# Swaps in a minibinder against mitochondrial elongation factor Ts

The target was mitochondrial elongation factor Ts from Pentapetalae, possibly a single domain of it.

Target sequence: MGENVKLRRGFAMSMSKHGVMSTYLHTCPQPGLGRIAGILSLEVEDENVPLDVIQRVGAELAMHVVAAKPLVLTKELVSSDAVENEREILKSQAESSGRPQAAIEKMVEGRLRKYFEEVVLMEQKFIVNDTINVKTVLSELSKEVGSPVTIGNFLRVEVGEGLQRADAPEALAQAA

Starting minibinder: VNEDKLKMSMMASPPDPNGMRMWIAEFEDEHGRLYAVAFESTGSRAEAEREARQIFLEYVRAQQ

Folding the sequences together gives this model.
């Protein structure tokens, strides 16, 4: 069980390690992109590292979470069944091309890599500088401060996504 | 958690046509632990503050 908990009225997360917790509240009038909260924690092993250097990157990563919509932190958190189901779908689509089996396998592996780049936070291109991914952002930040810096947890909440539709018989939720 | 020593700050989105806002509340307890709570509410800031504290307490109790 992670630090992220869905409660009857909202979502919460916490951290105890040396580091920063960054929040970003995005509002968009476009349909389907309403109000979105992004929350992300950065943890630093060395308690003597000043947090102000890390705060800016944490704020940028919270905005990134809102914009890029990651589903999981690392590739290892994508279920093996989901990976194999996606592989089979991609393989079936590629087989209609008439290419040799070896070329089909390369096409499938390339598309799987793009799938991971879409849904895995650490693999996503960083919205502030799309020439690098999030794991490179952390690697470079760790070098800059002289201590490992890692993402502890993240949370993305969009208005109306979880509270009213999933399990909310609440009168307050209906009134809204 | 000692509620008397709990530090809190909040931010909110603009309201939608029904008056609903997204709220984020940040808490720091007496031990330096940090918490963040995200929720929807049509209430005033004072009402949202009470809601945020209730969600925070529910979360803390669930962690025990």
């Amino acid at each position: 069980m992670g630090e992220n908990v869905k409660l009857r009225r909202g979502f919460a997360m916490s951290m105890s390690k040396h580091g920063v917790m960054s929040t970003y509240l995005h509002t968009c009038p476009q349909p389907g992109l309403g109000r979105i909260a992004g929350i992300l924690s950065l943890e630093v092993e060395d308690e003597n590292v000043p947090l102000d250097v890390i705060q800016r990157v944490g704020a940028e990563l919270a905005m990134h979470v809102v914009a890029a919509k990651p589903l999981v932190l690392t590739k290892e958190l994508v279920s093996s069944d989901a990976v194999e189901n996606e592989r089979e779908i991609l393989k079936s689509q590629a087989e209609s091309s008439g290419r040799p089996q070896a070329a089909i396998e390369k096409m499938v592996e390339g598309r799987l890599r793009k799938y991971f780049e879409e849904v895995v936070l650490m693999e996503q291109k960083f919205i502030v500088n799309d020439t690098i991914n999030v794991k490179t952002v952390l690697s470079e930040l760790s070098k800059e401060v002289g201590s490992p810096v890692t993402i502890g947890n993240f949370l993305r909440v969009e208005v109306g996504e979880g509270l009213q539709r999933a399990d909310a018989p609440e009168a307050l939720a209906q009134a809204a | 958690v000692n509620e008397d020593k709990l530090k809190m700050s909040m931010m909110a989105s603009p309201p939608d046509p029904n008056g609903m806002r997204m709220w984020i509340a940040e808490f720091e307890d007496e031990h330096g632990r940090l918490y963040a709570v995200a929720f929807e509410s049509t209430g005033s800031r004072a009402e949202a503050e009470r809601e945020a504290r209730q969600i925070f307490l529910e979360y803390v109790r669930a962690q025990q």

All structures and outcomes here were computed, and none was measured by experiment.

Candidate 1. Predicted binding by the p.Tyr35Lys/p.Glu58Leu variant trailed far behind that of the running best, at this point the starting design. The binder's Tyr35, on its third strand, had rested against target Ser14, while its helical Glu58 only grazed target Arg8. The variant could not be placed reliably on the target, and neither swap could be singled out.

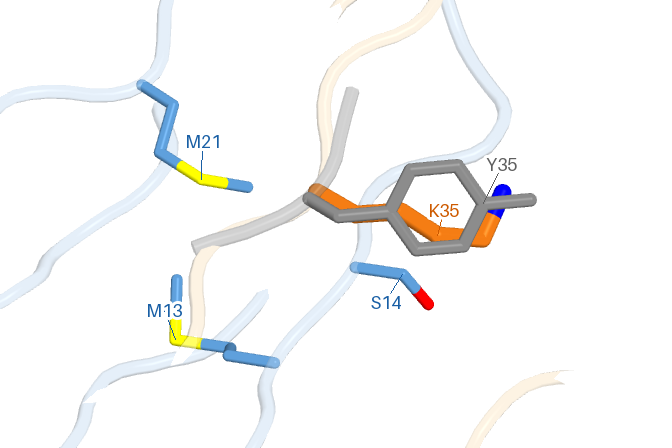
The p.Tyr35Lys swap near target Met13, Ser14 and Met21, with the old side chain gray, the new one orange and target residues blue. Dashes in these pictures mark polar contacts in a single prediction; a bond that most other predictions lack is treated as absent in the text.

Candidate 2. p.Met22Gln: a far worse binder, by prediction. From the binder's second strand, Met22 had reached target Leu25, Arg35, Ala37, Val157, Glu158 and Val159. With glutamine, no trustworthy complex emerged. Although similar in length, its polar amide probably suited this largely greasy patch poorly.

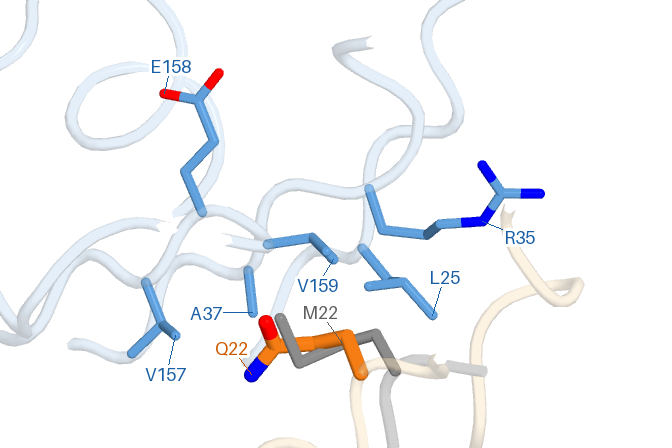
The p.Met22Gln swap with target Leu25, Arg35, Ala37 and Val157 to Val159.

Candidate 3. We flagged p.Ser13Thr/p.Ile24Phe as probably far looser than the running best in the prediction. The binder's loop residue Ser13 had touched target Leu25 and Arg35, and its second-strand Ile24 had covered target Thr23, Leu25 and Ala37. The docking became uncertain. Both swaps added bulk around Leu25, so either might have crowded it.

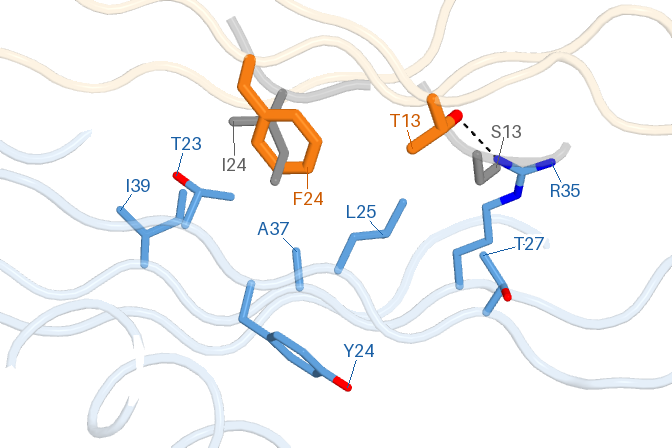
The p.Ser13Thr/p.Ile24Phe swaps with target Thr23, Leu25, Arg35 and Ala37.

Candidate 4. The predicted effect on affinity of p.Ile24Met was detrimental. Methionine kept the isoleucine's partners and added target Ile39, while binder Glu40 lost target Leu163. These contacts did not clearly explain the decline, though a stiffer, beta-branched isoleucine may have suited the strand better.

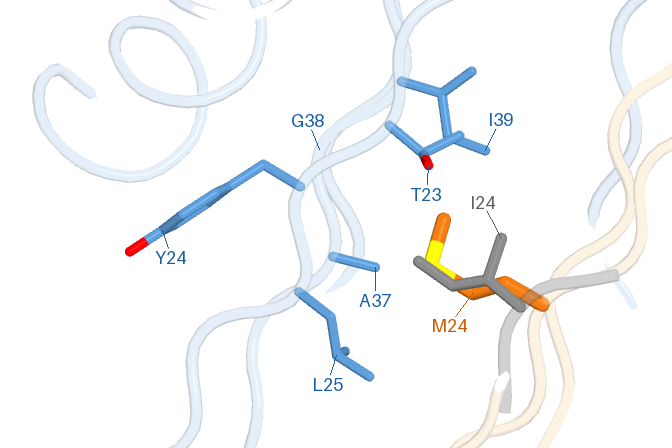
The p.Ile24Met swap with target Thr23, Leu25, Ala37 and Ile39.

Candidate 5. Modelled binding by the p.Tyr59Ile variant trailed that of the running best. From the binder's helix, Tyr59 had lain across target Ala12, Met13 and Ser14, hydrogen bonding to Ser14's backbone and side chain. Isoleucine reached only Ala12, and binder Glu40 again left target Leu163. The ring's reach and its hydroxyl were probably both missed.

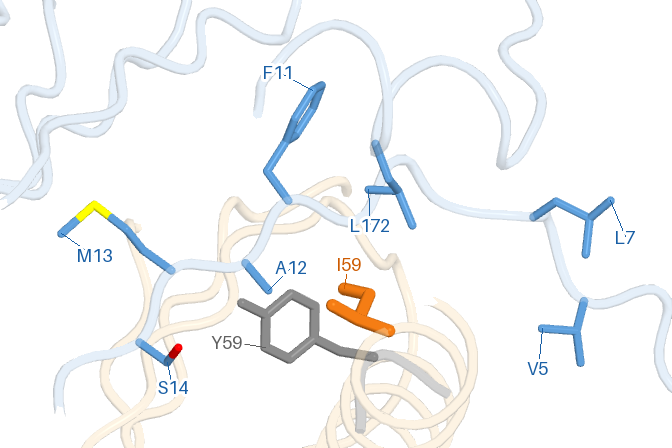
The p.Tyr59Ile swap with target Ala12, Met13 and Ser14.

Candidate 6. p.Val37Trp/p.Gln54Trp: a worse binder, as modelled. On the binder's third strand, Val37 had only skimmed target Phe11 and Ala12, whereas tryptophan pressed against both and Gly10. Helix position 54 made no lasting contact either way. The binder shifted, its Tyr59 losing a hydrogen bond to target Ser14 and its Glu40 losing target Leu163. The added bulk may have displaced it.

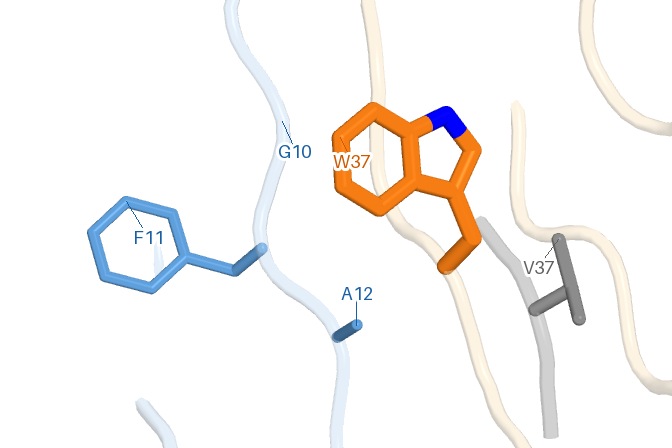
The p.Val37Trp swap with target Gly10, Phe11 and Ala12.

Candidate 7. We flagged p.Ala38Val as probably tighter than the running best in the prediction, and carried it forward. Valine kept the third strand's backbone hydrogen bond to target Phe11 and the contact with Val157, and added target Ala37 and Ile39. Binder Met22 gained target Ile36, while binder Ser13 and Glu40 lost target Leu25 and Leu163, respectively. The strand-favoring valine apparently filled hydrophobic space that alanine had left open.

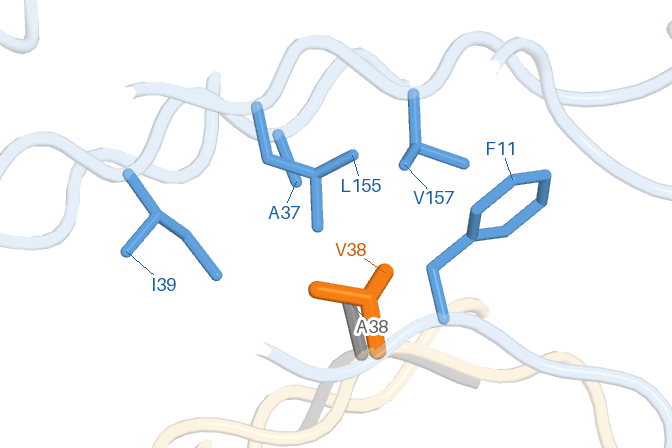
The p.Ala38Val swap with target Phe11, Ala37, Ile39 and Val157.

Candidate 8. The computed effect on affinity of p.Met20Val/p.Phe56Leu was beneficial, and both swaps joined the running best. The binder's loop position 20 only brushed target Arg35 before and after, and helix position 56 had no persistent partner on the target. The contacts left the gain unexplained, and neither swap could take the credit alone.

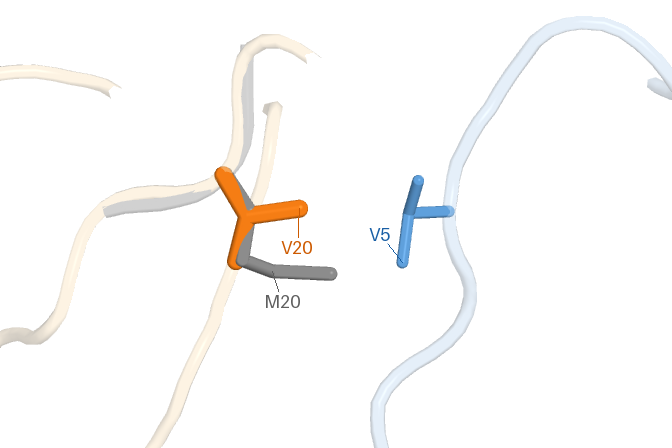
The p.Met20Val swap, with the old binder laid onto the new pose and target Val5 drawn.

Candidate 9. Predicted binding by the p.Met22Val/p.Ala36Thr variant fell far short of the running best. Binder Val22 kept target Leu25, Arg35 and Val159 but no longer reached Ile36, Ala37 or Val157. Third-strand Thr36 retained its backbone bond to target Met13 and added Met21. Binder Met11, Ser13 and Pro14 also lost contacts. Shortening residue 22 was a plausible cause, though the swaps were not separated.

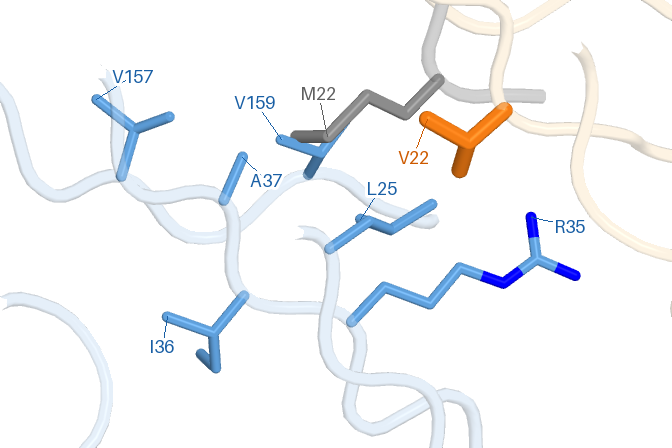
The p.Met22Val swap with target Leu25, Arg35, Ile36, Ala37, Val157 and Val159.

Candidate 10. p.Phe39Thr: a worse binder, by prediction. On the binder's third strand, Phe39 had lightly touched target Arg9 and Gly10, and threonine grazed only Arg9. Binder Pro17 lost target Gly32, while binder Met22 gained target Glu158. Such small changes explained little, so the ring may have supported the binder's own fold.

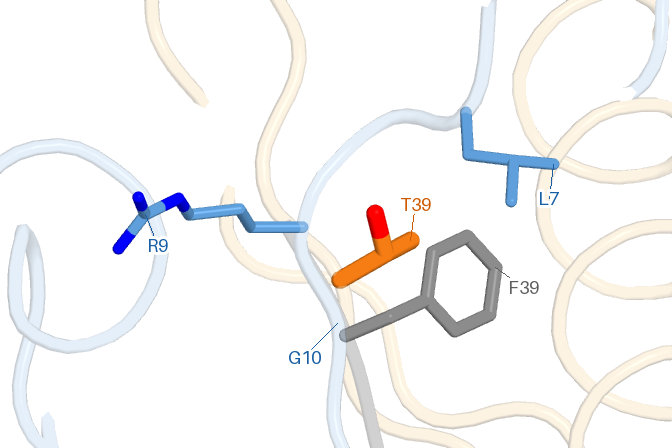
The p.Phe39Thr swap with target Leu7, Arg9 and Gly10.

Candidate 11. We flagged p.Pro14Ile as probably far looser than the running best in the model. The binder's loop proline had sat against target Thr27, and isoleucine added Leu25 and Arg35. However, binder Met11, Ser13 and Pro17 lost target Leu25, Arg35 and Gly32, respectively. Proline's rigid ring had probably shaped the loop so that its neighbors could make contact.

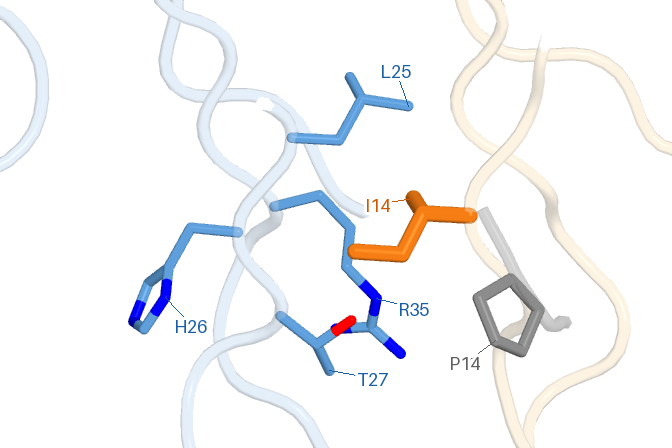
The p.Pro14Ile swap with target Leu25, Thr27 and Arg35, the old binder laid onto the new pose.

Candidate 12. The predicted effect on affinity of p.Met22Gly was strongly detrimental. Methionine's broad footprint shrank to faint contact with target Leu25 and Val159, and binder Asp16 stopped packing against target Arg35. A new hydrogen bond from binder Glu40 to the backbone of target Gly160 did not compensate. Together with glutamine and valine, glycine suggested that position 22 needed both length and hydrophobicity.

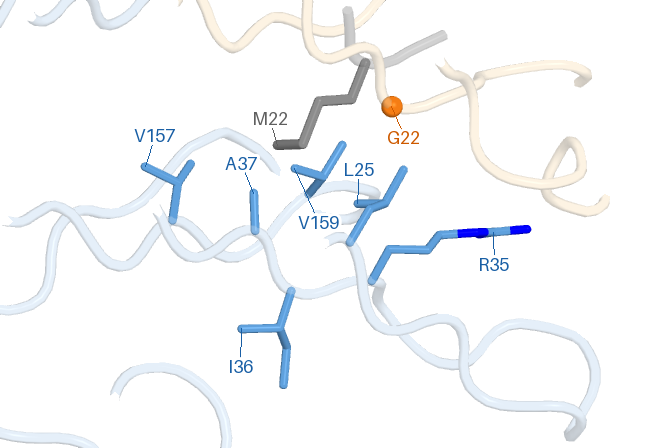
The p.Met22Gly swap with target Leu25, Arg35, Ile36, Ala37, Val157 and Val159.

Candidate 13. Computed binding by the p.Met11Gln variant surpassed that of the running best, and the swap was kept. On the binder's first strand, glutamine preserved methionine's contact with target Leu25 and added a hydrogen bond to target Thr23. Binder Glu58 also gained a salt bridge to target Arg9. The same exchange had fared badly at position 22, but here the amide found a polar partner, which probably made the difference.

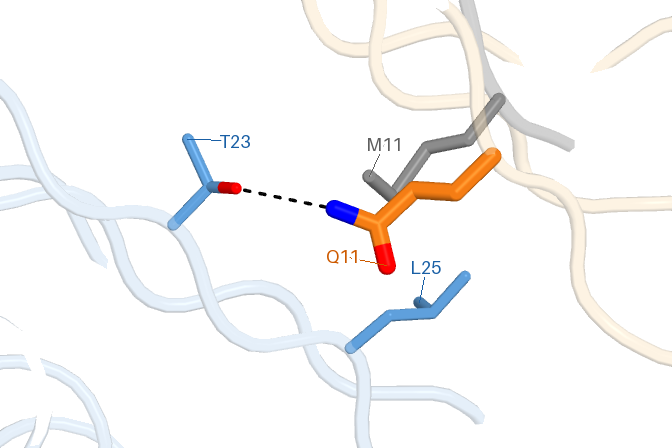
The p.Met11Gln swap with target Thr23 and Leu25.

Candidate 14. p.Val37Ala: no change in predicted binding, so the running best stood. Like valine, the binder's alanine made only glancing contact with target Phe11 and Ala12. This side chain apparently contributed little to the interface.

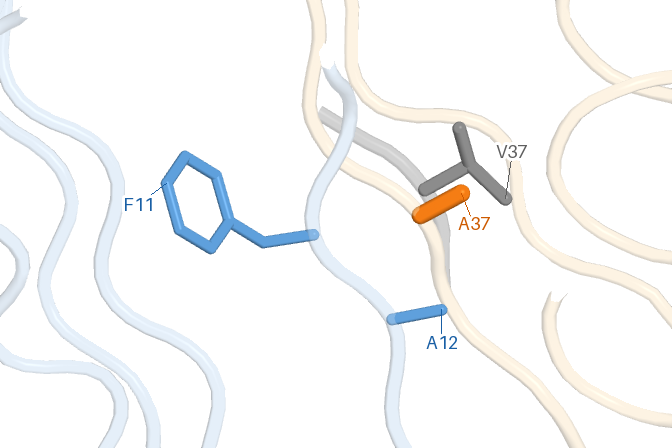
The p.Val37Ala swap with target Phe11 and Ala12.

Candidate 15. We flagged p.Arg61Asp as probably indistinguishable from the running best in predicted binding, and it was not kept. Neither side chain at this position on the binder's helix engaged the target consistently, which likely explained why reversing the charge was tolerated.

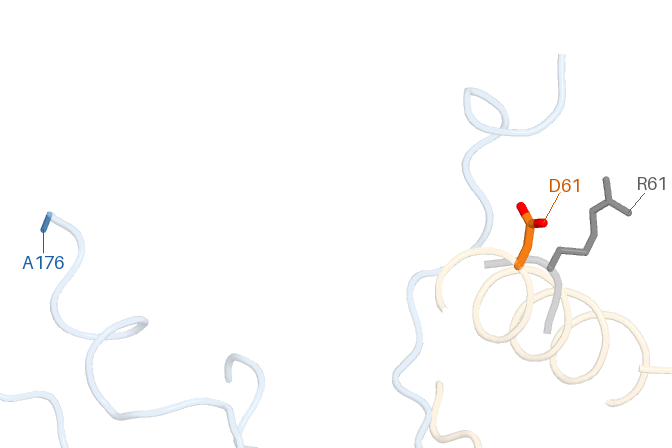
The p.Arg61Asp swap with target Ala176.

Candidate 16. No effect on affinity was expected from p.Asp16Leu, and the running best stayed. The binder's loop traded a salt bridge with target Arg35 for leucine packing against target Gly32, Arg35 and Val159. The backbones of binder Pro14 and Pro15 gained hydrogen bonds to Arg35, while binder Glu40 and Glu58 lost their salt bridges to target Arg35 and Arg9. Gains and losses seemed to cancel.

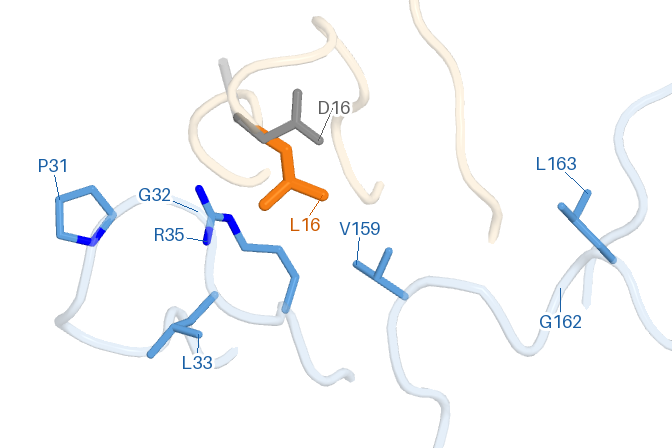
The p.Asp16Leu swap with target Gly32, Arg35 and Val159.

Candidate 17. Modelled binding by the p.Val37Ala/p.Tyr59Glu variant trailed that of the running best. Binder Ala37 remained marginal. Glu59 kept only target Ala12, giving up Val5, Met13 and Ser14, although binder Gln63 picked up a hydrogen bond to Ser14. The salt bridges of binder Glu40 and Glu58 also disappeared. Because p.Val37Ala alone had been neutral, losing the tyrosine was the likely cause.

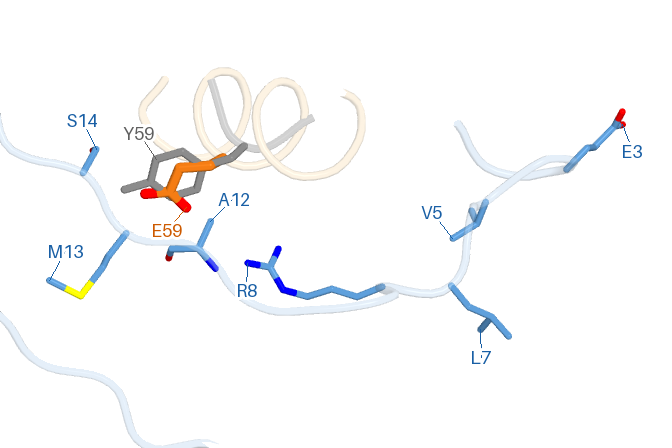
The p.Tyr59Glu swap with target Val5, Ala12, Met13 and Ser14.

The overall best was candidate 13, carrying p.Met11Gln/p.Met20Val/p.Ala38Val/p.Phe56Leu. It was predicted to bind far better than the starting design, with a confidently modelled interface.

Final sequence: VNEDKLKMSMQASPPDPNGVRMWIAEFEDEHGRLYAVVFESTGSRAEAEREARQILLEYVRAQQ

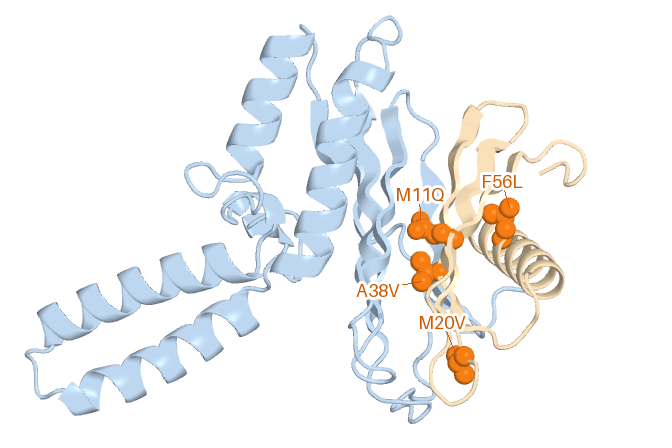
The final complex, with the target pale blue, the binder pale orange and side chains that differ from the start as orange spheres.

So what did this target want? The predictions favored a binder strand paired along the target's, with the backbones of binder residues 34, 36 and 38 bonded to target Met15, Met13 and Phe11. Over the neighboring hydrophobic sheet, they favored a long nonpolar methionine at binder position 22, isoleucine at 24 and valine at 38. At the margins, they favored glutamine at 11 for target Thr23, a rigid proline at 14, and tyrosine at 59 for target Ser14. Binder Val20 and Leu56 helped as a pair, for unclear reasons, and Phe39 was worth keeping.

The models tolerated alanine at binder position 37, leucine at 16 and aspartate at 61. They disfavored shortening residue 22 or making it polar, replacing Pro14 or Tyr59, and the paired swaps that added bulk at 13 and 24 or at 37 and 54. Extra contacts from one side chain were no guarantee of tighter predicted binding, especially when other residues lost theirs.